# Refining an antibody Fv against a head decoration protein

The target is a head decoration protein from Enterobacteriaceae, or possibly one domain of it. Its binding site spans a helix, short strands and loops, mixing charged side chains with aromatic and aliphatic ones.

Target sequence: MSFFENYGQTFSGRRGYVRDTVVAYVSDGVKQDELVKLSAAIPADLPVGSVVDTTGTLITTAADADYVVVEFAKAGSTAIVVANPYHTILKKSGLITNGVDVNSVVEQLQALHHSFADFATVALRTT

Starting Fv: VH: QVQLQQSGPRLVRPSQTLSLTCAISGDSISKRGNVWSWIRQSPSRGLEWLGRTYYQSEWDNDYAVSVKSRITVNPDTSRNQFTLQLNSVTPEDTALYYCARLGGSNNFNQFDYWGQGTLVTVSS VL: QSALTQPASVSGSPGQSITISCTGTSSNIGSNNLVTWYQQHPDKAPKVLLYYVSRRASGVSSRFSGSKSGNTASLTISGLQAEDQADYHCSSYDLFLRDVFGGGTKLTVL

Computed backbone of the complex, before any changes:
């Protein structure tokens, strides 16, 4: 049973498993991710694009936005893999904001050094 | 209160290495979200960002393309300071050099604390 | 040359309004709202006036306002006062070059 089949059944299709859902560009393939160790296990599955606070909990207000999940994290995990803001450009369309206004979430994430693509204005580069 | 204190020589001969130090008080150099930068200012170029160092699970650097081959910015966590080394200087490197923090909880790409500035002259 | 283009100088009389432009590209001003304006008096380090295009830093007068359209950001100073005489710098985050600055604008209050 493949990894995608198990997690895909929990969410609509396969969007929650593919990094490109939320990551538009990477300036350093080694440094694109940050592993965050958590003091408590996450209570629910976190699909790719989930916006969470410092505890790995889905936000309920924009002010709590800190991390953007880039690898599916199963409920019970004590670590999550998130975007490194200094080496990634994210897609606004890939964010899972738990019902919080996406523009407010983007603004908060930008305050924390996260960058976002505008498809009309971003030239993709390989480096 | 965050304070950046610069030190280093003010006169450097062409082809030598320019070295400056920025000591930080009231904050930790390794605090996540703080970005420690060198910026220089000259009449001909205005403000020019040179490079940065920051801690995000590990130490990392980014340098301006114009100086990338000659610049090194190093953190010193034991002394809570960071340094600029610019190799092979020419008179065009004569400028007022600042260290600055890009950080804080409401960052939005603001250089919110600056050192006092060091005027470095490159001449024979 | 500077990555962002500002006029070299601007002048105005007390009580007037002036606008300083800052023109970049689609990889900086056109791609995000991380635009900062700094005021710099002689022999002093720059200090933040505006950030995120139009937000005033703590203690900054409402006479200072900012906007952007396309690739151009603007700083407007209304009700000019003698103490507004200073250098003004814009900055942006470039997706590829990182932090970029304008060449600076010298404001003279006549």
């Amino acid at each position: 049973m493949s990894f995608f089949e198990n997690y895909g059944q929990t969410f609509s299709g396969r969007r929650g498993y593919v990094r490109d859902t939320v990551v538009a560009y990477v300036s350093d393939g080694v440094k694109q991710d940050e592993l965050v160790k958590l003091s408590a296990a996450i209570p629910a599955d976190l699909p790719v694009g989930s916006v969470v606070d410092t505890t790995g909990t889905l936000i309920t207000t924009a002010a709590d936005a800190d991390y953007v999940v880039v690898e599916f994290a199963k409920a019970g995990s004590t670590a999550i893999v998130v975007a490194n803001p200094y080496h990634t450009i994210l897609k606004k369309s890939g964010l899972i904001t738990n019902g919080v206004d996406v523009n407010s979430v983007v603004e908060q994430l930008q305050a924390l050094h996260h960058s976002f693509a505008d498809f009309a204005t971003v030239a993709l580069r390989t480096t | 209160q965050v304070q950046l204190q610069q030190s280093g020589p003010r006169l450097v001969r062409p082809s030598q290495t320019l070295s400056l130090t920025c000591a930080i008080s009231g904050d930790s150099i390794s605090k996540r979200g703080n970005v420690w930068s060198w910026i220089r200012q000259s009449p001909s170029r205005g403000l020019e960002w040179l490079g940065r160092t920051y801690y995000q699970s590990e130490w990392d650097n980014d340098y301006a393309v114009s100086v990338k081959s000659r610049i090194t910015v190093n953190p010193d966590t034991s002394r809570n300071q960071f340094t600029l080394q610019l190799n092979s200087v020419t008179p065009e490197d004569t400028a007022l050099y600042y260290c600055a923090r890009l950080g804080g909880s409401n960052n939005f790409n603001q250089f919110d604390y600056w050192g006092q500035g060091t005027l470095v002259t490159v001449s024979s | 040359q500077s990555a962002l283009t500002q006029p070299a100088s601007v002048s105005g009389s007390p009580g007037q309004s002036i606008t300083i432009s800052c023109t970049g590209t689609s990889s900086n001003i056109g791609s995000n709202n991380l635009v900062t304006w700094y005021q710099q008096h002689p022999d002093k380090a720059p200090k933040v006036l505006l950030y995120y295009v139009s937000r005033r830093a703590s203690g900054v007068s409402s006479r200072f306002s900012g906007s952007k359209s396309g690739n151009t950001a603007s700083l407007t100073i209304s009700g000019l006062q003698a103490e507004d005489q200073a250098d003004y710098h814009c900055s942006s985050y470039d997706l590829f070059l990182r932090d970029v600055f304008g060449g600076g604008t010298k404001l003279t209050v006549l």

Binder residues are labelled VH or VL, and all others belong to the target. Numbering is sequential along each chain. All structures and outcomes here are computed predictions, untested by experiment.

## 1. VH p.Gln56Phe

VH Gln56, in CDR-H2, hydrogen-bonds to Glu34 and rests against it, Pro85 and Tyr86. The swap to phenylalanine is predicted to make a worse binder.

The ring touches Glu34, Tyr67, Val82 and Pro85, but the hydrogen bond and the Tyr86 contact disappear. Extra nonpolar contact seems a poor exchange beside a carboxylate, and glutamine stays.

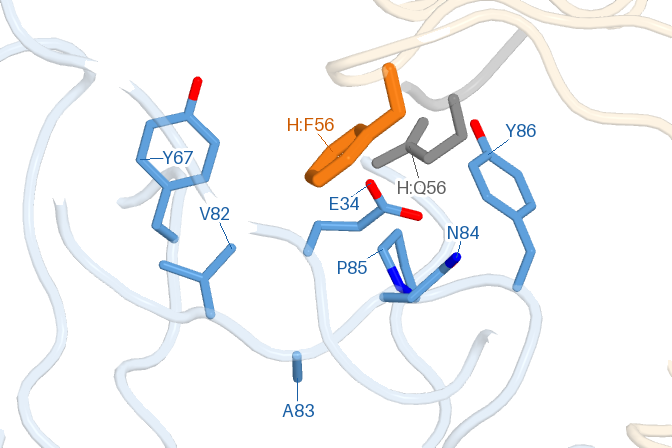
VH p.Gln56Phe near Glu34, Tyr67, Pro85 and Tyr86, with the old side chain gray, the new one orange and target residues blue. Only one of the repeated predictions is pictured each time, with dashes for its possible hydrogen bonds; some don't hold up in repeat predictions, and the text doesn't count them.

## 2. VL p.Arg55His

VL Arg55, in CDR-L2, forms a salt bridge with Glu107 on the target helix. If it becomes histidine, the complex is expected to form less readily.

Histidine finds no lasting contact, probably because it is shorter and mostly uncharged. Arginine is retained.

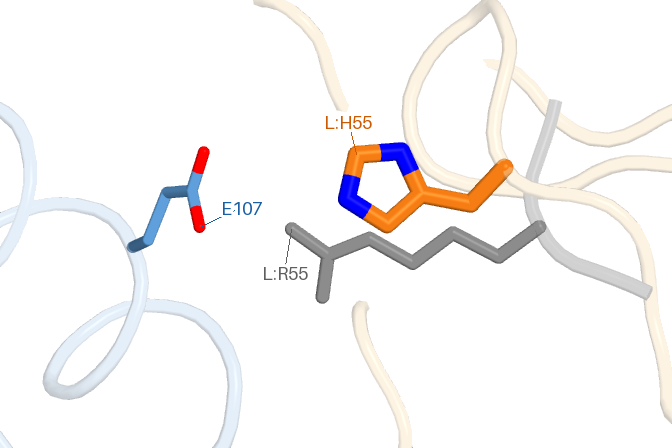
VL p.Arg55His beside Glu107.

## 3. VH p.Gly33Glu and VL p.Phe96Asp

The backbone of VH Gly33, in CDR-H1, hydrogen-bonds to His113, while VL Phe96, in CDR-L3, lies against Arg125. When it comes to this pair of swaps, predicted binding gets far worse.

The variant cannot be placed reliably on the target. Burying a new negative charge could be costly, but neither swap can be blamed individually. Both are dropped.

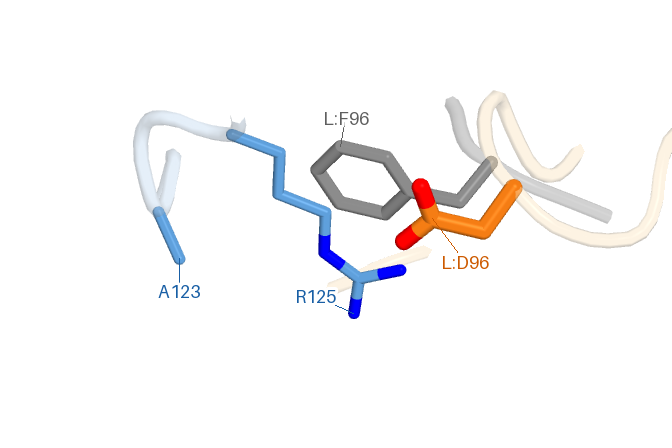
VL p.Phe96Asp overlaid on the earlier pose, near Ala123 and Arg125.

## 4. VH p.Asp60Tyr

VH Asp60, in CDR-H2, forms a salt bridge with Lys31 and a hydrogen bond with His87. The change to tyrosine hurts modelled binding.

No dependable binding geometry emerges. A bulky ring may fit poorly between these polar partners, and the swap is discarded.

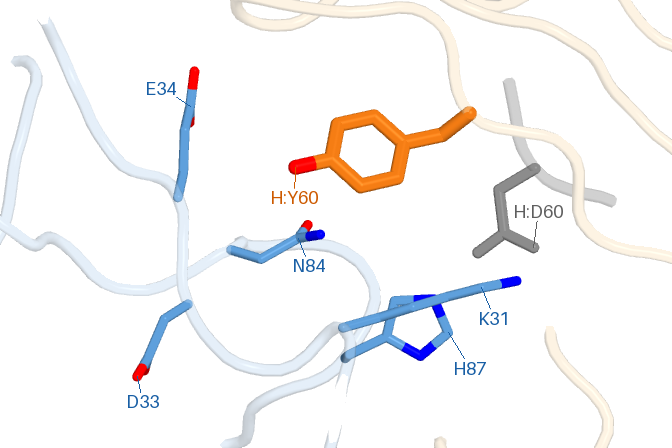
VH p.Asp60Tyr near Lys31, Glu34 and His87.

## 5. VH p.Arg32Tyr and VL p.Phe96Ser

VH Arg32, in CDR-H1, makes salt bridges with Glu34 and Asp66 and leans on Tyr67; VL Phe96 touches Arg125. These swaps, when placed in the best design so far, shift predicted binding very unfavorably.

The variant's position is uncertain. It gives up both a positive charge and a phenylalanine ring, and this step alone cannot separate their effects. Neither swap is kept.

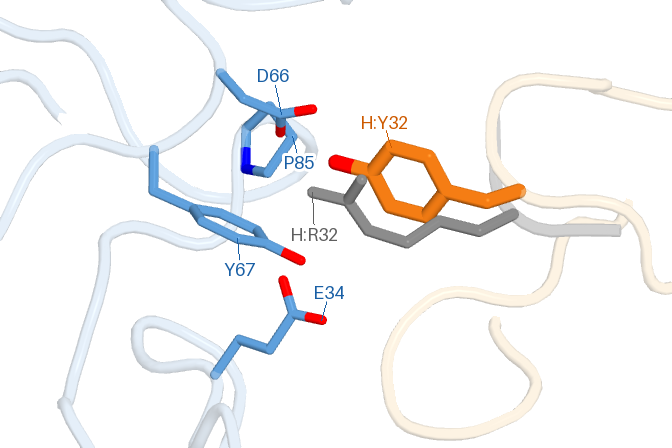
VH p.Arg32Tyr overlaid on the earlier pose, near Glu34, Asp66, Tyr67 and Pro85.

## 6. VH p.Arg32Tyr

Here only VH Arg32, the partner of Glu34, Asp66 and Tyr67, is replaced. Computed binding after this swap deteriorates sharply.

Again no trustworthy pose results, so this swap is enough to do the damage without a change in VL. Lost attraction to the two acidic residues is a likely cause, and arginine stays.

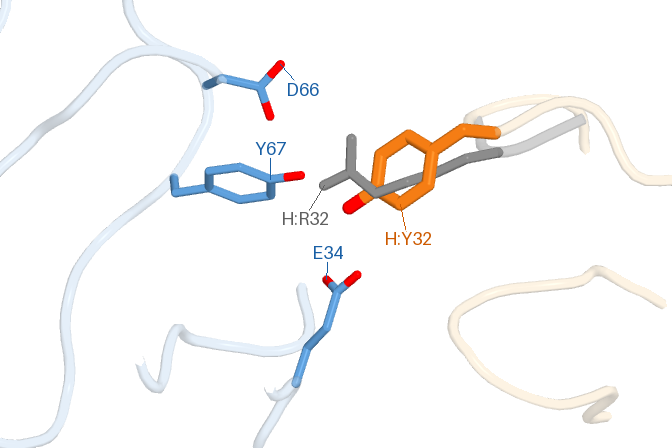
VH p.Arg32Tyr superimposed on the earlier pose, beside Glu34, Asp66 and Tyr67.

## 7. VH p.Gly33His

VH Gly33, having no side chain, meets His113 through a backbone hydrogen bond. Histidine here is predicted to make a better binder.

The backbone bond survives, and the imidazole ring settles against Leu112. It probably covers surface that glycine leaves bare. This swap is carried forward.

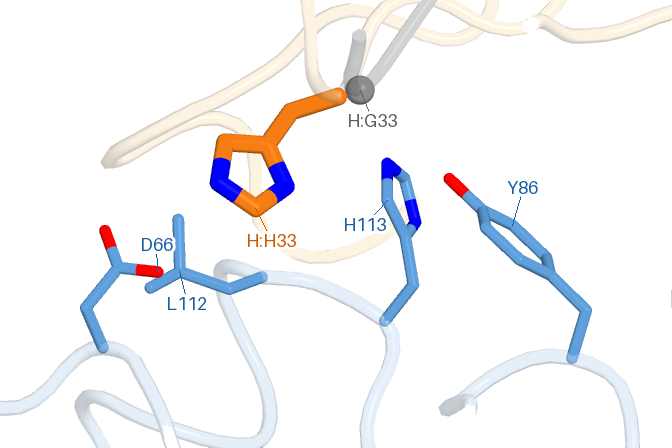
VH p.Gly33His among Asp66, Tyr86, Leu112 and His113.

## 8. VH p.Asn106Arg and VH p.Phe108Glu

In CDR-H3, VH Asn106 only grazes Gln108 and Ala111, while VH Phe108 presses against Glu107 and Ala111. If the binder undergoes both swaps, its complex is expected to form less readily.

The arginine reaches Ala63 and Gln108, but the glutamate has no stable partner. Elsewhere, VH Asn109 gains a hydrogen bond to His113 and VL Phe96 meets Leu124. Trading a ring for an acid near Glu107 may outweigh these gains, although that swap is not isolated. Both are dropped.

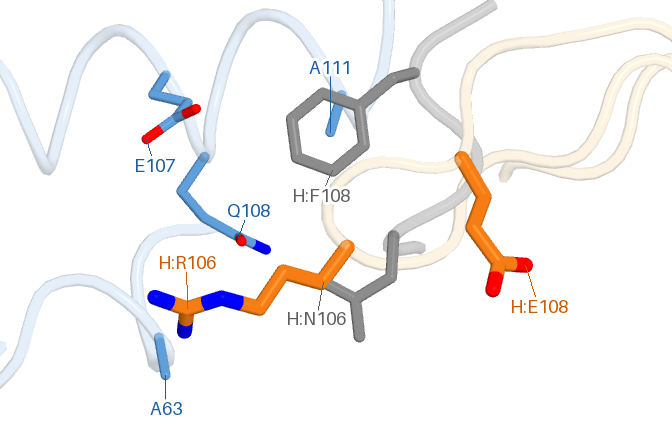
VH p.Asn106Arg and VH p.Phe108Glu near Ala63, Glu107, Gln108 and Ala111.

## 9. VL p.Arg55Gly

VL Arg55 still pairs with Glu107. With glycine in its place, predicted binding gets worse.

The position loses touch with the target, and VL Arg98 also loses a hydrogen bond to Ser27. As with histidine, the missing salt bridge is the simplest explanation. Arginine remains.

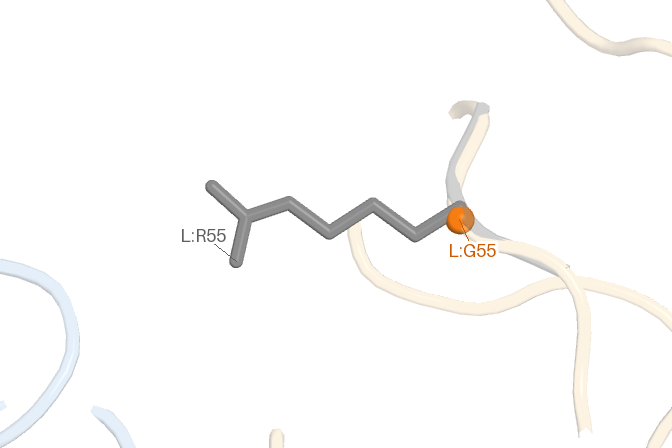
VL p.Arg55Gly, with the earlier binder overlaid on the new pose.

## 10. VH p.Arg52Leu

VH Arg52, in CDR-H2, makes only glancing contact with Tyr86. The change to leucine severely hurts modelled binding.

No reliable pose is found, and so faint a contact does not explain so large a loss. The arginine, which is kept, may support the shape of nearby loops.

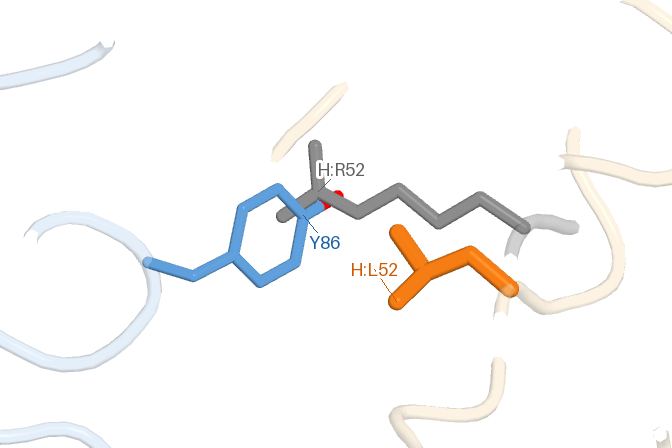
VH p.Arg52Leu beside Tyr86.

## 11. VH p.His33Tyr and VH p.Asp60Asn

VH His33 touches Leu112 and bonds through its backbone to His113; VH Asp60 engages Lys31 and His87. Placed in the best design so far, these swaps leave predicted binding about where it was.

The tyrosine preserves the histidine's contacts, adds packing with Asp66 and His113, and hydrogen-bonds to Asp66. The asparagine makes no persistent contact. VH Arg32 trades a hydrogen bond to Tyr67 for a renewed salt bridge with Glu34, and VH Val35 leaves His113. Gains and losses may cancel, and neither swap is adopted.

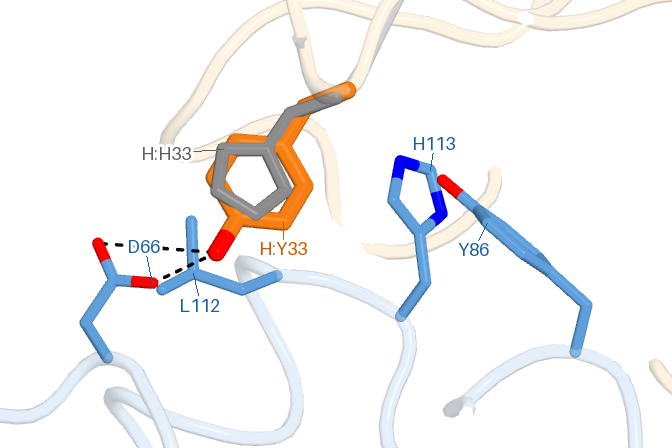
VH p.His33Tyr among Asp66, Tyr86, Leu112 and His113.

## 12. VH p.Arg32Trp

In the best design so far, VH Arg32 forms a salt bridge with Asp66 and both touches and hydrogen-bonds to Tyr67. Computed binding deteriorates after the swap to tryptophan.

The indole still lies against Tyr67 but makes neither polar interaction. Packing alone appears insufficient, so the swap is set aside.

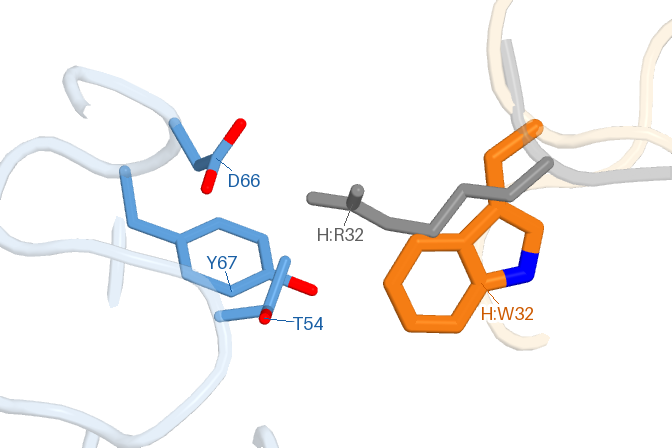
VH p.Arg32Trp near Thr54, Asp66 and Tyr67.

## 13. VH p.Arg32Leu

Leucine now replaces the same arginine facing Asp66 and Tyr67. The prediction is a far worse binder.

The variant has no well-defined pose and is dropped. Leucine, tyrosine and tryptophan all lack a positive charge, which suggests that this acidic patch favors one.

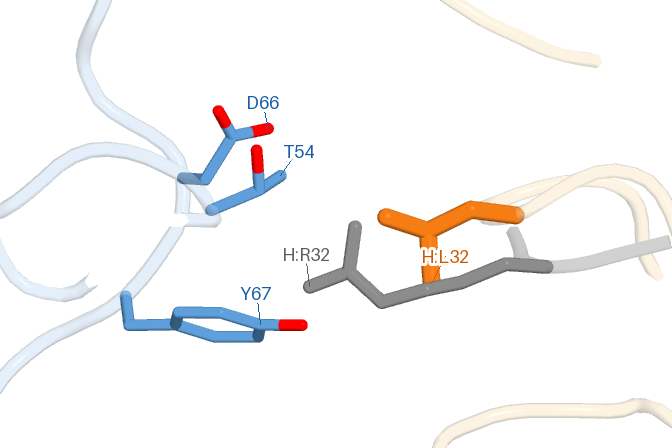
VH p.Arg32Leu near Thr54, Asp66 and Tyr67.

## 14. VL p.Tyr93Arg

VL Tyr93, in CDR-L3, just brushes Ser115. If it becomes arginine, the complex is expected to form more readily.

The arginine hydrogen-bonds to the backbone of His113, and VL Leu97 gains contact with Tyr86, His87 and Thr88. Meanwhile, VH Val35 parts from His113 and VL Arg98 loses its bond to Ser27. A long, flexible hydrogen-bond donor may help seat CDR-L3 against the target. The swap is kept.

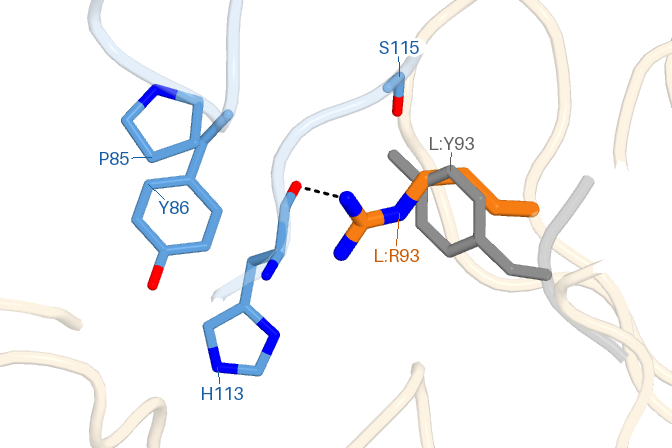
VL p.Tyr93Arg near Pro85, Tyr86, His113 and Ser115.

## 15. VH p.Phe108Val

VH Phe108 now covers Glu107, Gln110 and Ala111 on the helix. When it comes to valine at this position, predicted binding gets worse.

Valine retains Gln110 and Ala111 but misses Glu107. VH Ser57 loses its bond to Glu34 and VH Asn107 its contact with His113, while VH Gly103 gains a backbone bond to His113 and VL Tyr52 packs against Gln110. The larger ring probably spans the helix better, and it stays.

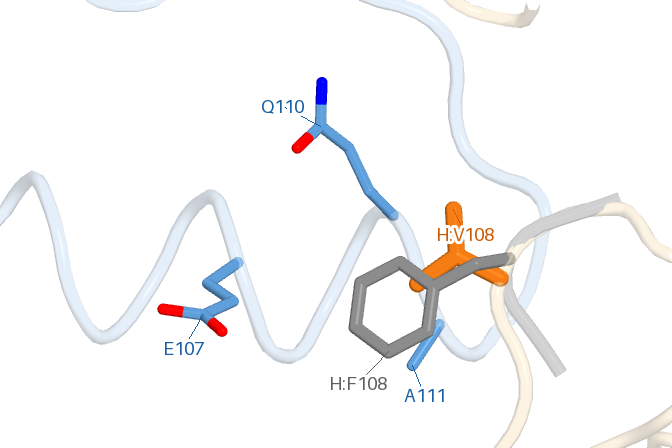
VH p.Phe108Val beside Glu107, Gln110 and Ala111.

## 16. VH p.Asp60Thr and VH p.Leu102Tyr

VH Asp60 holds its salt bridge with Lys31, and VH Leu102, in CDR-H3, touches His113. The combined change helps modelled binding.

Threonine touches Lys31 without the salt bridge, and the tyrosine rests against Tyr86. New hydrogen bonds link VH Arg52 to the Tyr86 backbone, VH Tyr54 to Asn84, and the VH Asn106 backbone to that of Ala111. VH Arg52 stops packing against Tyr86, and His113 loses its bond to VH His33 and its contact with VH Asn107. The interface seems to resettle around Tyr86, though neither swap can be credited alone. Both are kept.

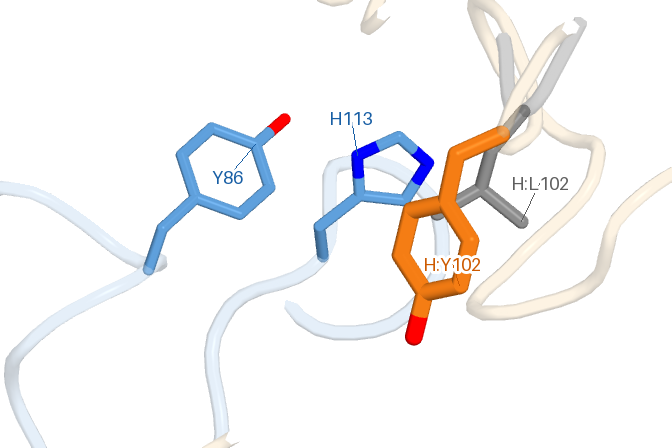
VH p.Leu102Tyr near Tyr86 and His113.

## The resulting design

The best design overall carries VH p.Gly33His, VH p.Asp60Thr, VH p.Leu102Tyr and VL p.Tyr93Arg. It is predicted to bind far better than the starting Fv, with a confidently modelled interface.

Final Fv: VH: QVQLQQSGPRLVRPSQTLSLTCAISGDSISKRHNVWSWIRQSPSRGLEWLGRTYYQSEWTNDYAVSVKSRITVNPDTSRNQFTLQLNSVTPEDTALYYCARYGGSNNFNQFDYWGQGTLVTVSS VL: QSALTQPASVSGSPGQSITISCTGTSSNIGSNNLVTWYQQHPDKAPKVLLYYVSRRASGVSSRFSGSKSGNTASLTISGLQAEDQADYHCSSRDLFLRDVFGGGTKLTVL

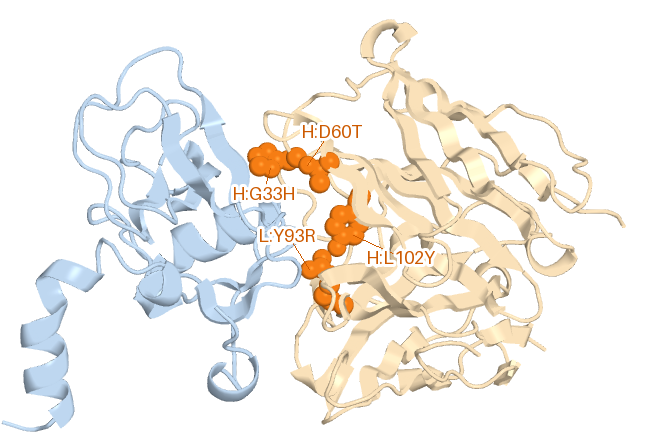
The final complex, with the target pale blue, the binder pale orange and the side chains that differ from the start as orange spheres.

## What this target wants from a binder

The predictions favor arginine at VH 32, facing Glu34 and Asp66, and at VL 55, facing Glu107. They also favor a broad ring at VH 108 across the helix, and arginine at VH 52 despite its sparse contacts.

Some lightly engaged positions reward a new side chain: histidine at VH 33 reaches Leu112, and arginine at VL 93 may help seat its loop, although its own hydrogen bond is absent from the final complex. Small, polar threonine at VH 60 is favored together with tyrosine at VH 102 against Tyr86; in that setting, framework residue VH Asp62 supplies the salt bridge to Lys31.

The predictions argue against neutral replacements for the arginines at VH 32, VH 52 and VL 55, bulky rings at VH 56 or VH 60, and a smaller side chain at VH 108. New acidic residues at VH 33, VH 108 and VL 96 also warrant caution, though each appears only in a paired swap.